# Fitting a minibinder to the strands of a CHRD domain

A protein surface built largely from β-strands poses a mixed chemical problem: backbone groups need hydrogen-bond partners, while oily and charged side chains lie close together. Here that surface belongs to a CHRD domain-containing protein from Paenibacillaceae, and the binder is a 67-residue miniprotein. All structures and binding outcomes are computed, not measured.

Target sequence: MPSVNTYARGIAFFLFKRWNHHLKLKFFVKVEDTRNVTKIDLHLGQRGHNGPVIATLFRASGTGISVDRGFVKGVMKKGDLQGPIRGLSLRFLLREIKNHNVYVNVHTTEHPKGEIRGQIKKFKRHHS

Starting binder: DDEIYALLKELFGDDDDDSDDEIVVAVSADGDDDLSRSEIISALKKAIEDAARANGSKDDRALYVIN

Computed backbone of the complex, before any changes:
């Protein structure tokens, strides 16, 4: 059974880029069949555990936005980090991802603590 | 080489120029199930189409609706 009773689905892609000693994070988060999306953010936390918000990727300005399909895309820099990792570098965020300690969370009006979530997993670049 | 990495570079565009723009690809999907390689590739191709319809990337973090 899913964590809540929902048909909502989501997938997110992340690309860390280094440009001249600075890290930035490009992100693309797609959601499907989700009513009244209010916020999409990143949290610290292992699978099965809740943790604090560390970055906000989308925040609705009014009531939530309902989509059959939708996405948010953007670029995050160290200045976007919040909560317990505020003021740290994106290398720290990357370390937490490698430690399986970051998840994406989609909040809705009906599920303000989150309707869908997914652990961020580093993808192995080579297949040799 | 890695098709997934190439698709991610296409999805996000190369708005920075060269050199040190590599690094770490990370994927997140709802639930506990891992996506297969083919599912990830399919999702990336669809994401590229979706991003292209949004008239190029923005850093505004707006939710784009695809109906």
């Amino acid at each position: 059974m899913p964590s809540v009773n929902t048909y909502a689905r989501g997938i997110a892609f992340f690309l860390f880029k280094r440009w001249n000693h600075h890290l930035k994070l490009k992100f693309f988060v797609k959601v499907e069949d989700t009513r009244n999306v209010t916020k999409i953010d990143l949290h610290l936390g292992q699978r099965g555990h809740n943790g604090p918000v560390i970055a906000t990727l989308f925040r609705a300005s009014g009531t939530g936005i309902s989509v059959d399909r939708g996405f948010v895309k953007g670029v995050m820099k160290k200045g976007d980090l919040q909560g317990p990792i505020r003021g740290l570098s994106l290398r720290f965020l990357l370390r937490e991802i490698k430690n399986h300690n970051v998840y994406v969370n989609v909040h809705t009006t009906e599920h303000p603590k989150g309707e869908i979530r997914g652990q961020i997993k580093k993808f192995k670049r080579h297949h040799s | 080489d890695d098709e997934i990495y190439a698709l991610l570079k296409e999805l996000f565009g190369d708005d920075d120029d060269d050199s040190d723009d590599e690094i770490v690809v990370a994927v997140s999907a709802d639930g506990d199930d891992d996506l297969s390689r083919s599912e990830i590739i399919s999702a990336l191709k669809k994401a590229i189409e979706d991003a292209a319809r949004a008239n190029g990337s923005k850093d505004d973090r707006a939710l784009y609706v695809i109906n």

Each variant changes the binder and is compared with the best design so far.

## Arg61→Thr

If only improvements count, does Arg61→Thr qualify? It doesn't; predicted binding is flat. The binder's loop arginine touches target Phe27 and Leu57, hydrogen-bonds to the target backbone and forms a salt bridge with target Asp80. Threonine keeps only Phe27, so the other links appear dispensable.

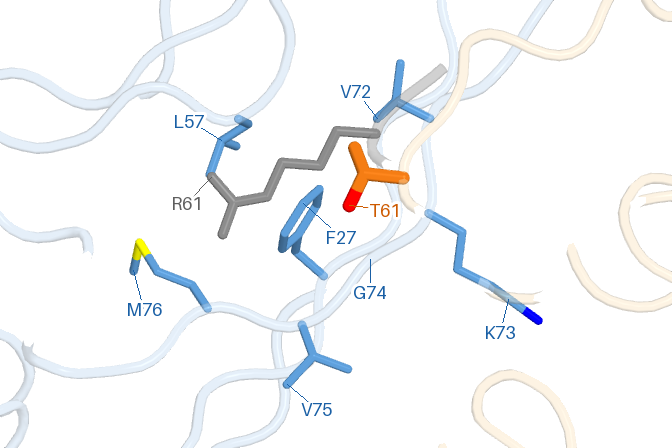
Arg61→Thr near target Phe27, Leu57 and Val75, with the old side chain gray, the new one orange and target residues blue. In every panel, a dashed line is a polar contact in that particular model; only those that persist from model to model count as bonds in the text.

## Ile66→Asn

Is it true that Ile66→Asn would outperform the best design so far? No, the two are predicted to tie. Near the binder's tail, asparagine gives up isoleucine's packing against target Arg69 and Phe71. The backbone hydrogen bond to Arg69 survives and may be what matters.

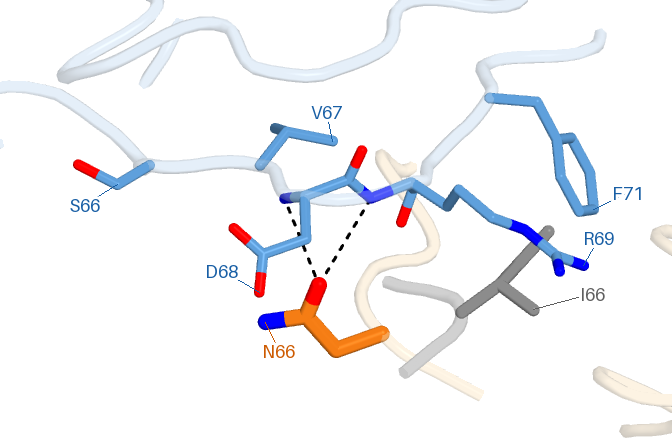
Ile66→Asn beside target Arg69 and Phe71.

## Phe12→Val and Leu63→Ala

How do Phe12→Val and Leu63→Ala together affect predicted binding? Negligibly, most likely. In the binder's first helix, valine retains target Leu15 and Lys26 but loses Phe13, Phe27 and Phe28. The loop alanine keeps only target Phe58 from a broad, largely oily patch. The contacts do not explain why these losses are tolerated.

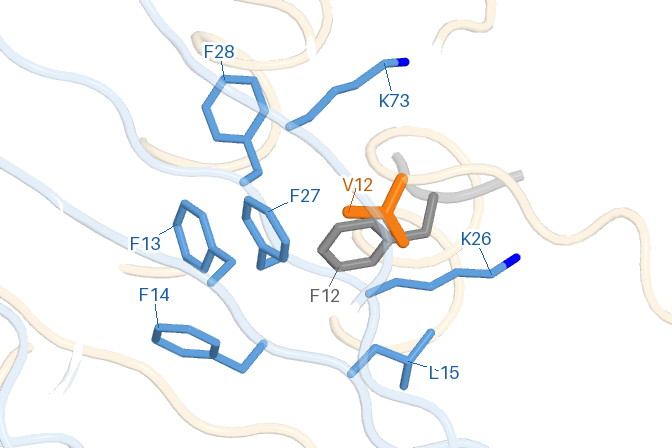
Phe12→Val near target Phe13, Leu15, Lys26 and Phe28.

## Arg61→Ala

Is Arg61→Ala positive, negative or null for predicted affinity? Null, most likely. Alanine abandons arginine's salt bridge, hydrogen bonds and packing, and merely grazes target Phe58. As with threonine, this suggests the long charged side chain contributes little overall.

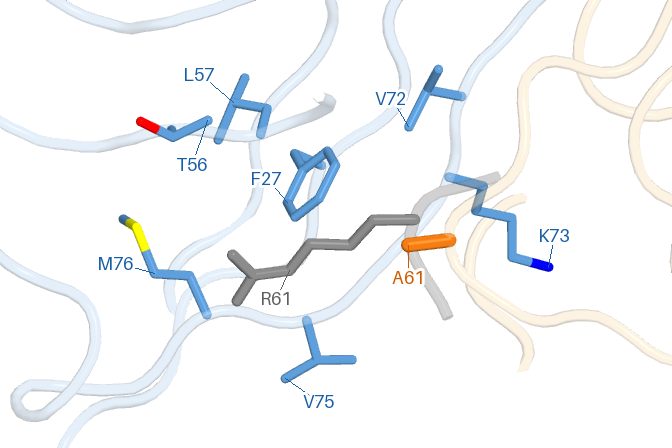
Arg61→Ala near target Phe27, Thr56 and Leu57.

## Asp30→Glu

Does Asp30→Glu earn a place as an improvement? No, computed binding stays level. The binder's loop aspartate forms a salt bridge with target Arg9 and hydrogen bonds with Gly10. The longer glutamate only rests against Arg9, so those polar links seem to add little.

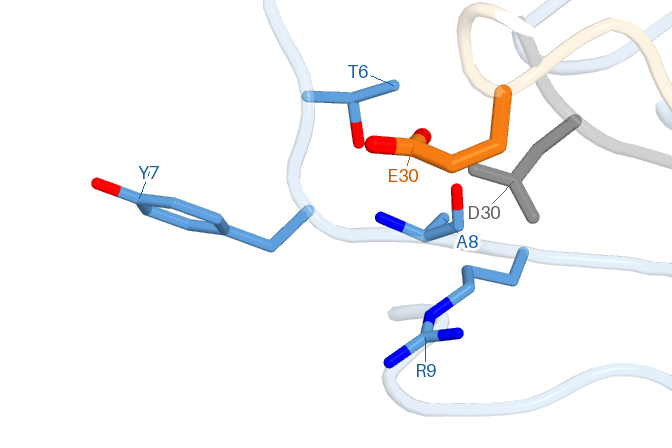
Asp30→Glu near target Ala8 and Arg9, with the old binder laid onto the new pose.

## Ile23→Leu and Ala29→Gly

Would Ile23→Leu with Ala29→Gly beat the best design so far? No, a tie is predicted. Binder strand position 23 goes from brushing target Phe16 and Leu94 to brushing Leu15 and Phe16. Loop position 29 stays in faint contact around target Gly10. Neither has much grip to lose.

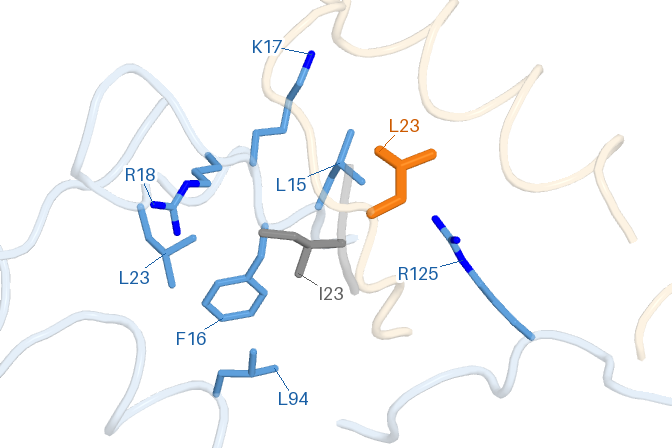
Ile23→Leu near target Leu15, Phe16 and Leu94.

## Tyr5→Phe

What impact is expected from Tyr5→Phe? A negligible one, most likely. Without its hydroxyl, this ring in the binder's first helix lies against target Lys124 instead of Arg125, trading one long basic neighbor for another.

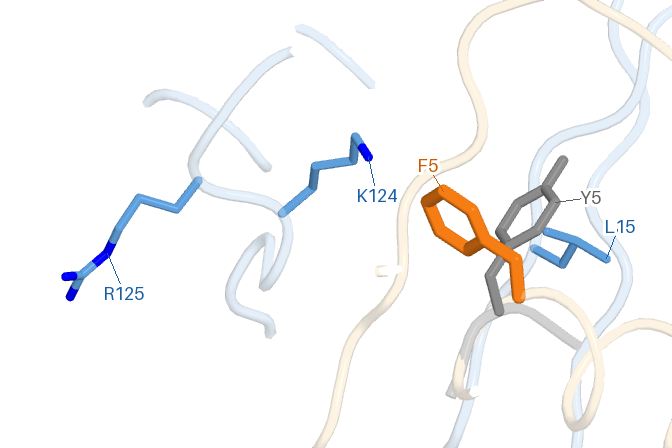
Tyr5→Phe beside target Lys124 and Arg125.

## Ser28→Leu

How does Ser28→Leu rate for predicted affinity? Positive, most likely, and it is carried forward. Serine, on the binder's strand, hydrogen-bonds to the backbone of target Gly118 and Gln119 and touches Ile120. Leucine instead nestles among target Gly10, Ile11, Val104, Ile116 and Arg117.

The strand pairing also slides by two residues: position 28 now pairs with target Gly10 instead of Ala12, and binder Glu22 pairs with target Phe16. Burying an oily side chain plausibly drives the gain, though the shift may contribute.

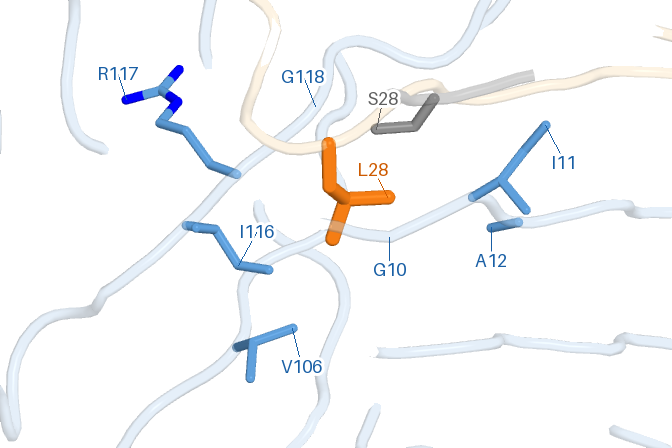
Ser28→Leu near target Gly10, Ile11 and Ile116, with the old binder laid onto the new pose.

## Leu63→Phe

Does Leu63→Phe count as an advance? It doesn't; modelled binding is unchanged. Like leucine, the ring on this binder loop meets target Phe58, Ile65, Val67 and Gly70, but it exchanges Phe71 for Val31. Extra bulk seems only to rearrange the packing.

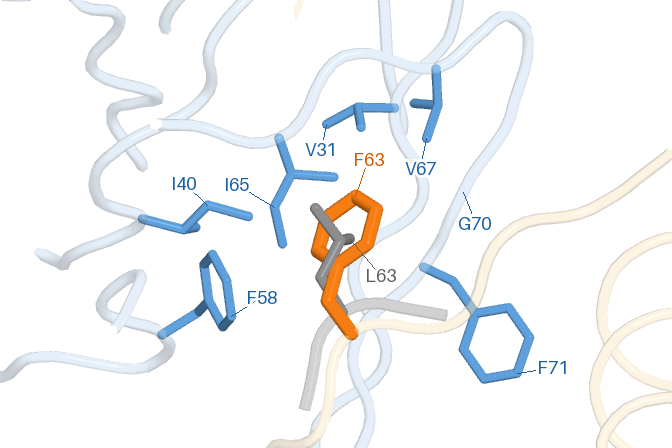
Leu63→Phe among target Val31, Phe58, Ile65 and Val67.

## Asp21→Val

Would Asp21→Val come out ahead? No, the prediction is a draw. Valine on the binder's strand still touches target Leu15 and Lys17 but cannot form aspartate's salt bridge with Lys17. A new bridge from binder Asp15 to target Lys26 may compensate.

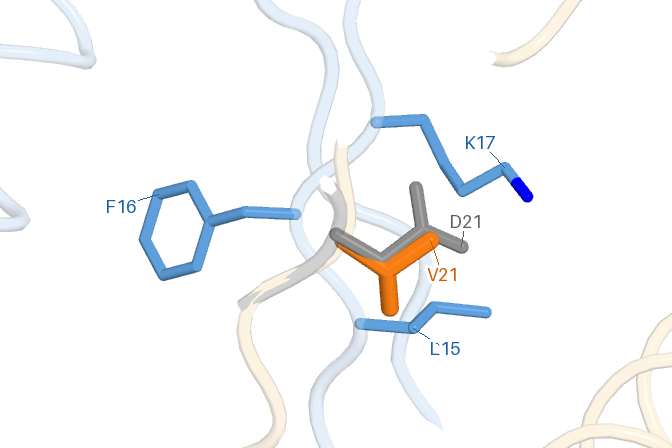
Asp21→Val beside target Leu15 and Lys17.

## Asp14→Glu and Asp16→Glu

What do Asp14→Glu and Asp16→Glu do to predicted binding? Very little, most likely. In this acidic binder loop, position 14 moves its salt bridge from target Lys17 to Lys26, while position 16 goes from marginal contact to nothing steady. Either lysine appears an adequate partner.

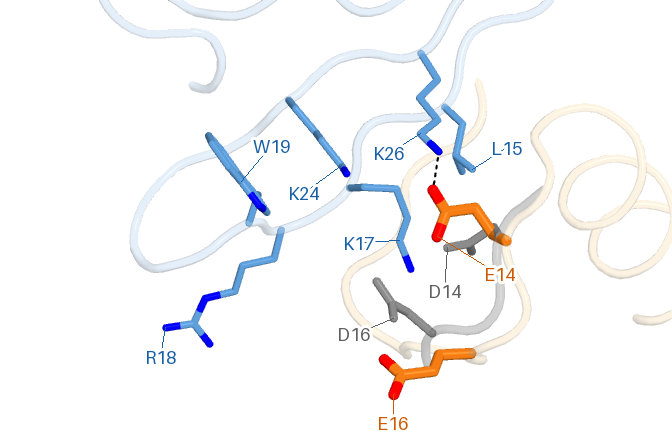
Asp14→Glu and Asp16→Glu near target Lys17, Trp19 and Lys26.

## Phe12→Tyr and Ala29→Gly

Are Phe12→Tyr and Ala29→Gly positive, negative or null together? Null, by prediction. Tyrosine keeps most of phenylalanine's packing and hydrogen-bonds to the backbone of target Phe13 and Lys26. Glycine swaps contact with target Arg9 for a backbone bond to Arg117. The new bonds may only replace bonds to water.

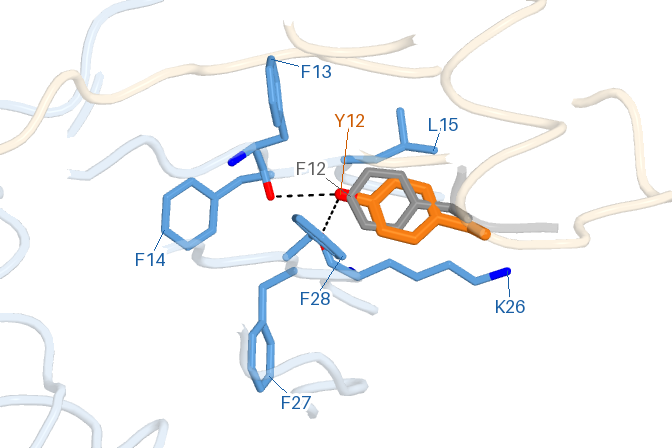
Phe12→Tyr near target Phe13, Lys26 and Phe28.

## Leu28→Trp

Does Leu28→Trp qualify as an improvement? No, predicted binding holds steady. Tryptophan keeps target Gly10, Ile11, Val104 and Arg117, loses Ile116 and adds Ala12, Gly118 and Ile120. Its backbone pairs with Ala12, as serine's did, yet it matches leucine. That suggests hydrophobic burial matters more than this particular pairing.

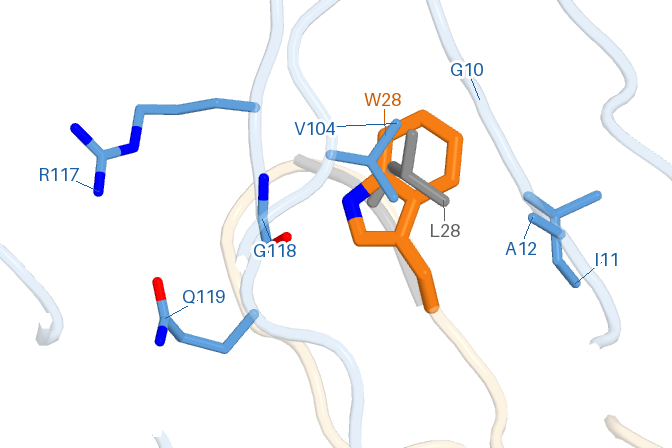
Leu28→Trp near target Ile11, Ala12 and Val104, with the old binder laid onto the new pose.

## Ala47→Pro

Is it true that Ala47→Pro would outperform the best design so far? No, it is predicted to underperform. Both residues touch target Phe28, but proline lacks the backbone NH that a helix needs and probably distorts the binder's second helix. Consistent with that, binder Asp50 loses its salt bridge to target Lys30, and binder Lys46 approaches the like-charged target Arg69.

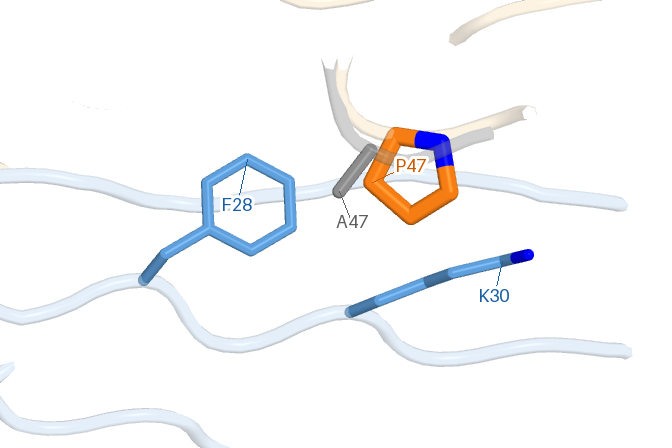
Ala47→Pro near target Phe28 and Lys30.

## Ala62→Leu

How much does Ala62→Leu alter computed binding? Hardly at all, most likely. Both side chains only skim target Phe58, Phe71 and Val72, so this binder loop position apparently has nowhere to bury the added carbons.

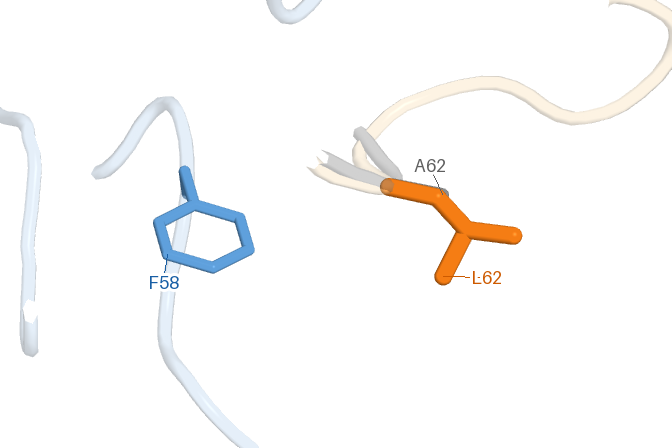
Ala62→Leu near target Phe58.

## Leu28→Asp

How does Leu28→Asp rate for predicted affinity? Negative, most likely. Aspartate loses leucine's backbone bond and its packing against target Ile11, Val104 and Ile116, leaving faint contact with Gly10 and Gly118. A carboxylate is costly to strip of water and likely suits this oily site poorly.

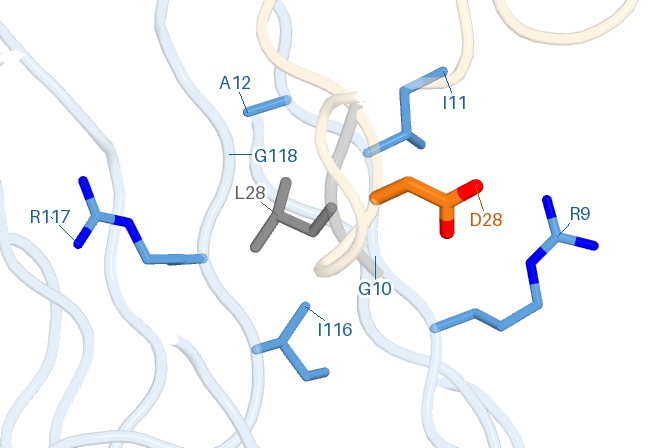
Leu28→Asp near target Gly10, Ile116 and Gly118.

## Phe12→Met and Ala47→Gly

Do Phe12→Met and Ala47→Gly make the cut? They don't; predicted binding is flat. Flexible methionine reaches the same target residues as phenylalanine, including Phe13, Leu15 and Phe28. Glycine loosens the contact with Phe28, which suggests that proline's penalty comes from backbone strain rather than the loss of alanine.

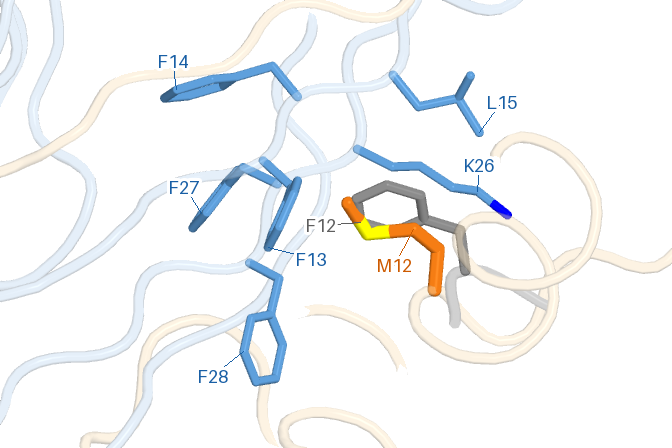
Phe12→Met near target Phe13, Leu15 and Phe28.

## Val24→Phe

Would Val24→Phe beat the best design so far? Yes, it is predicted to, and it is carried forward alongside Leu28. Valine on the binder's strand pairs with target Phe14 and touches Ile97 and Ile120 through Lys122. Phenylalanine keeps these contacts and reaches target Phe16, Leu94 and Lys98. The ring appears to fill space between the target's sheet and a helix that valine leaves open.

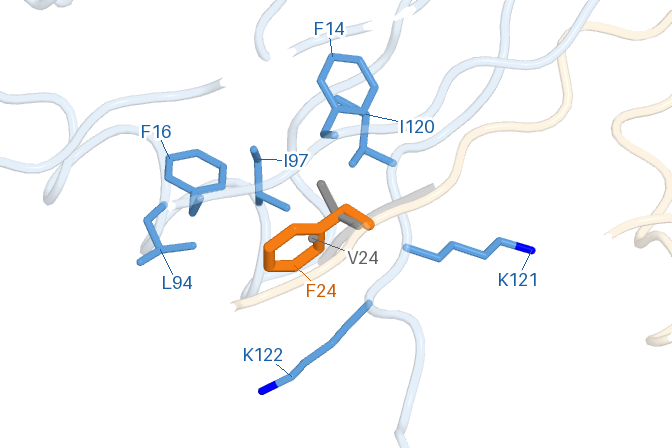
Val24→Phe among target Phe14, Phe16, Leu94 and Ile97.

## Ile23→Leu and Ala51→Val

What is the expected impact of Ile23→Leu with Ala51→Val? Positive, most likely, and both are kept. Leucine maintains the strand's hold on target Phe123 while trading Leu15 for Phe13. In the binder's second helix, valine sits against target Phe28, Phe71 and Lys73, where alanine only grazes the two rings.

Snugger hydrophobic packing is a plausible cause, but neither change can be credited alone. The earlier tie involving Leu23 came with a different partner change, before the strand shifted.

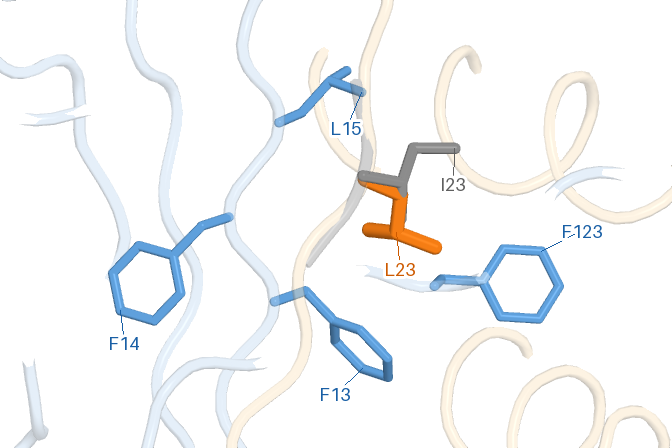
Ile23→Leu near target Phe13, Leu15 and Phe123.

## What this target wants from a binder

The best design overall combines Ile23→Leu, Val24→Phe, Ser28→Leu and Ala51→Val. It is predicted to bind far better than the start, with a confidently modelled interface.

Final binder: DDEIYALLKELFGDDDDDSDDELFVAVLADGDDDLSRSEIISALKKAIEDVARANGSKDDRALYVIN

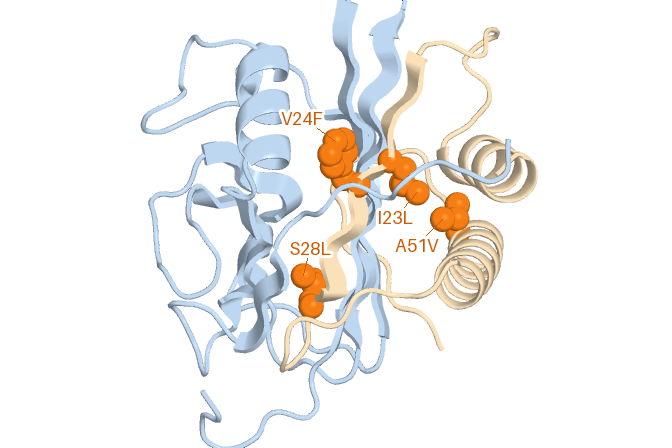
The whole final complex, with the target pale blue, the binder pale orange and side chains that differ from the start shown as orange spheres.

The predictions favor a binder strand that pairs with the target backbone from Gly10 to Arg18 and along Lys121 to Phe123, anchored by hydrophobic side chains. Binder position 28 does best with leucine or tryptophan near target Val104, and position 24 with an aromatic ring reaching target Phe16 and Leu94. Leu23 and Val51 are favored as a pair, covering target Phe13, Phe28 and Phe71.

Binder positions 12, 61, 63 and 66 make contacts but tolerate the replacements tried, and reshuffling salt bridges brings no predicted gain. The predictions argue against an acidic side chain at binder position 28 and against proline at position 47, within the second helix.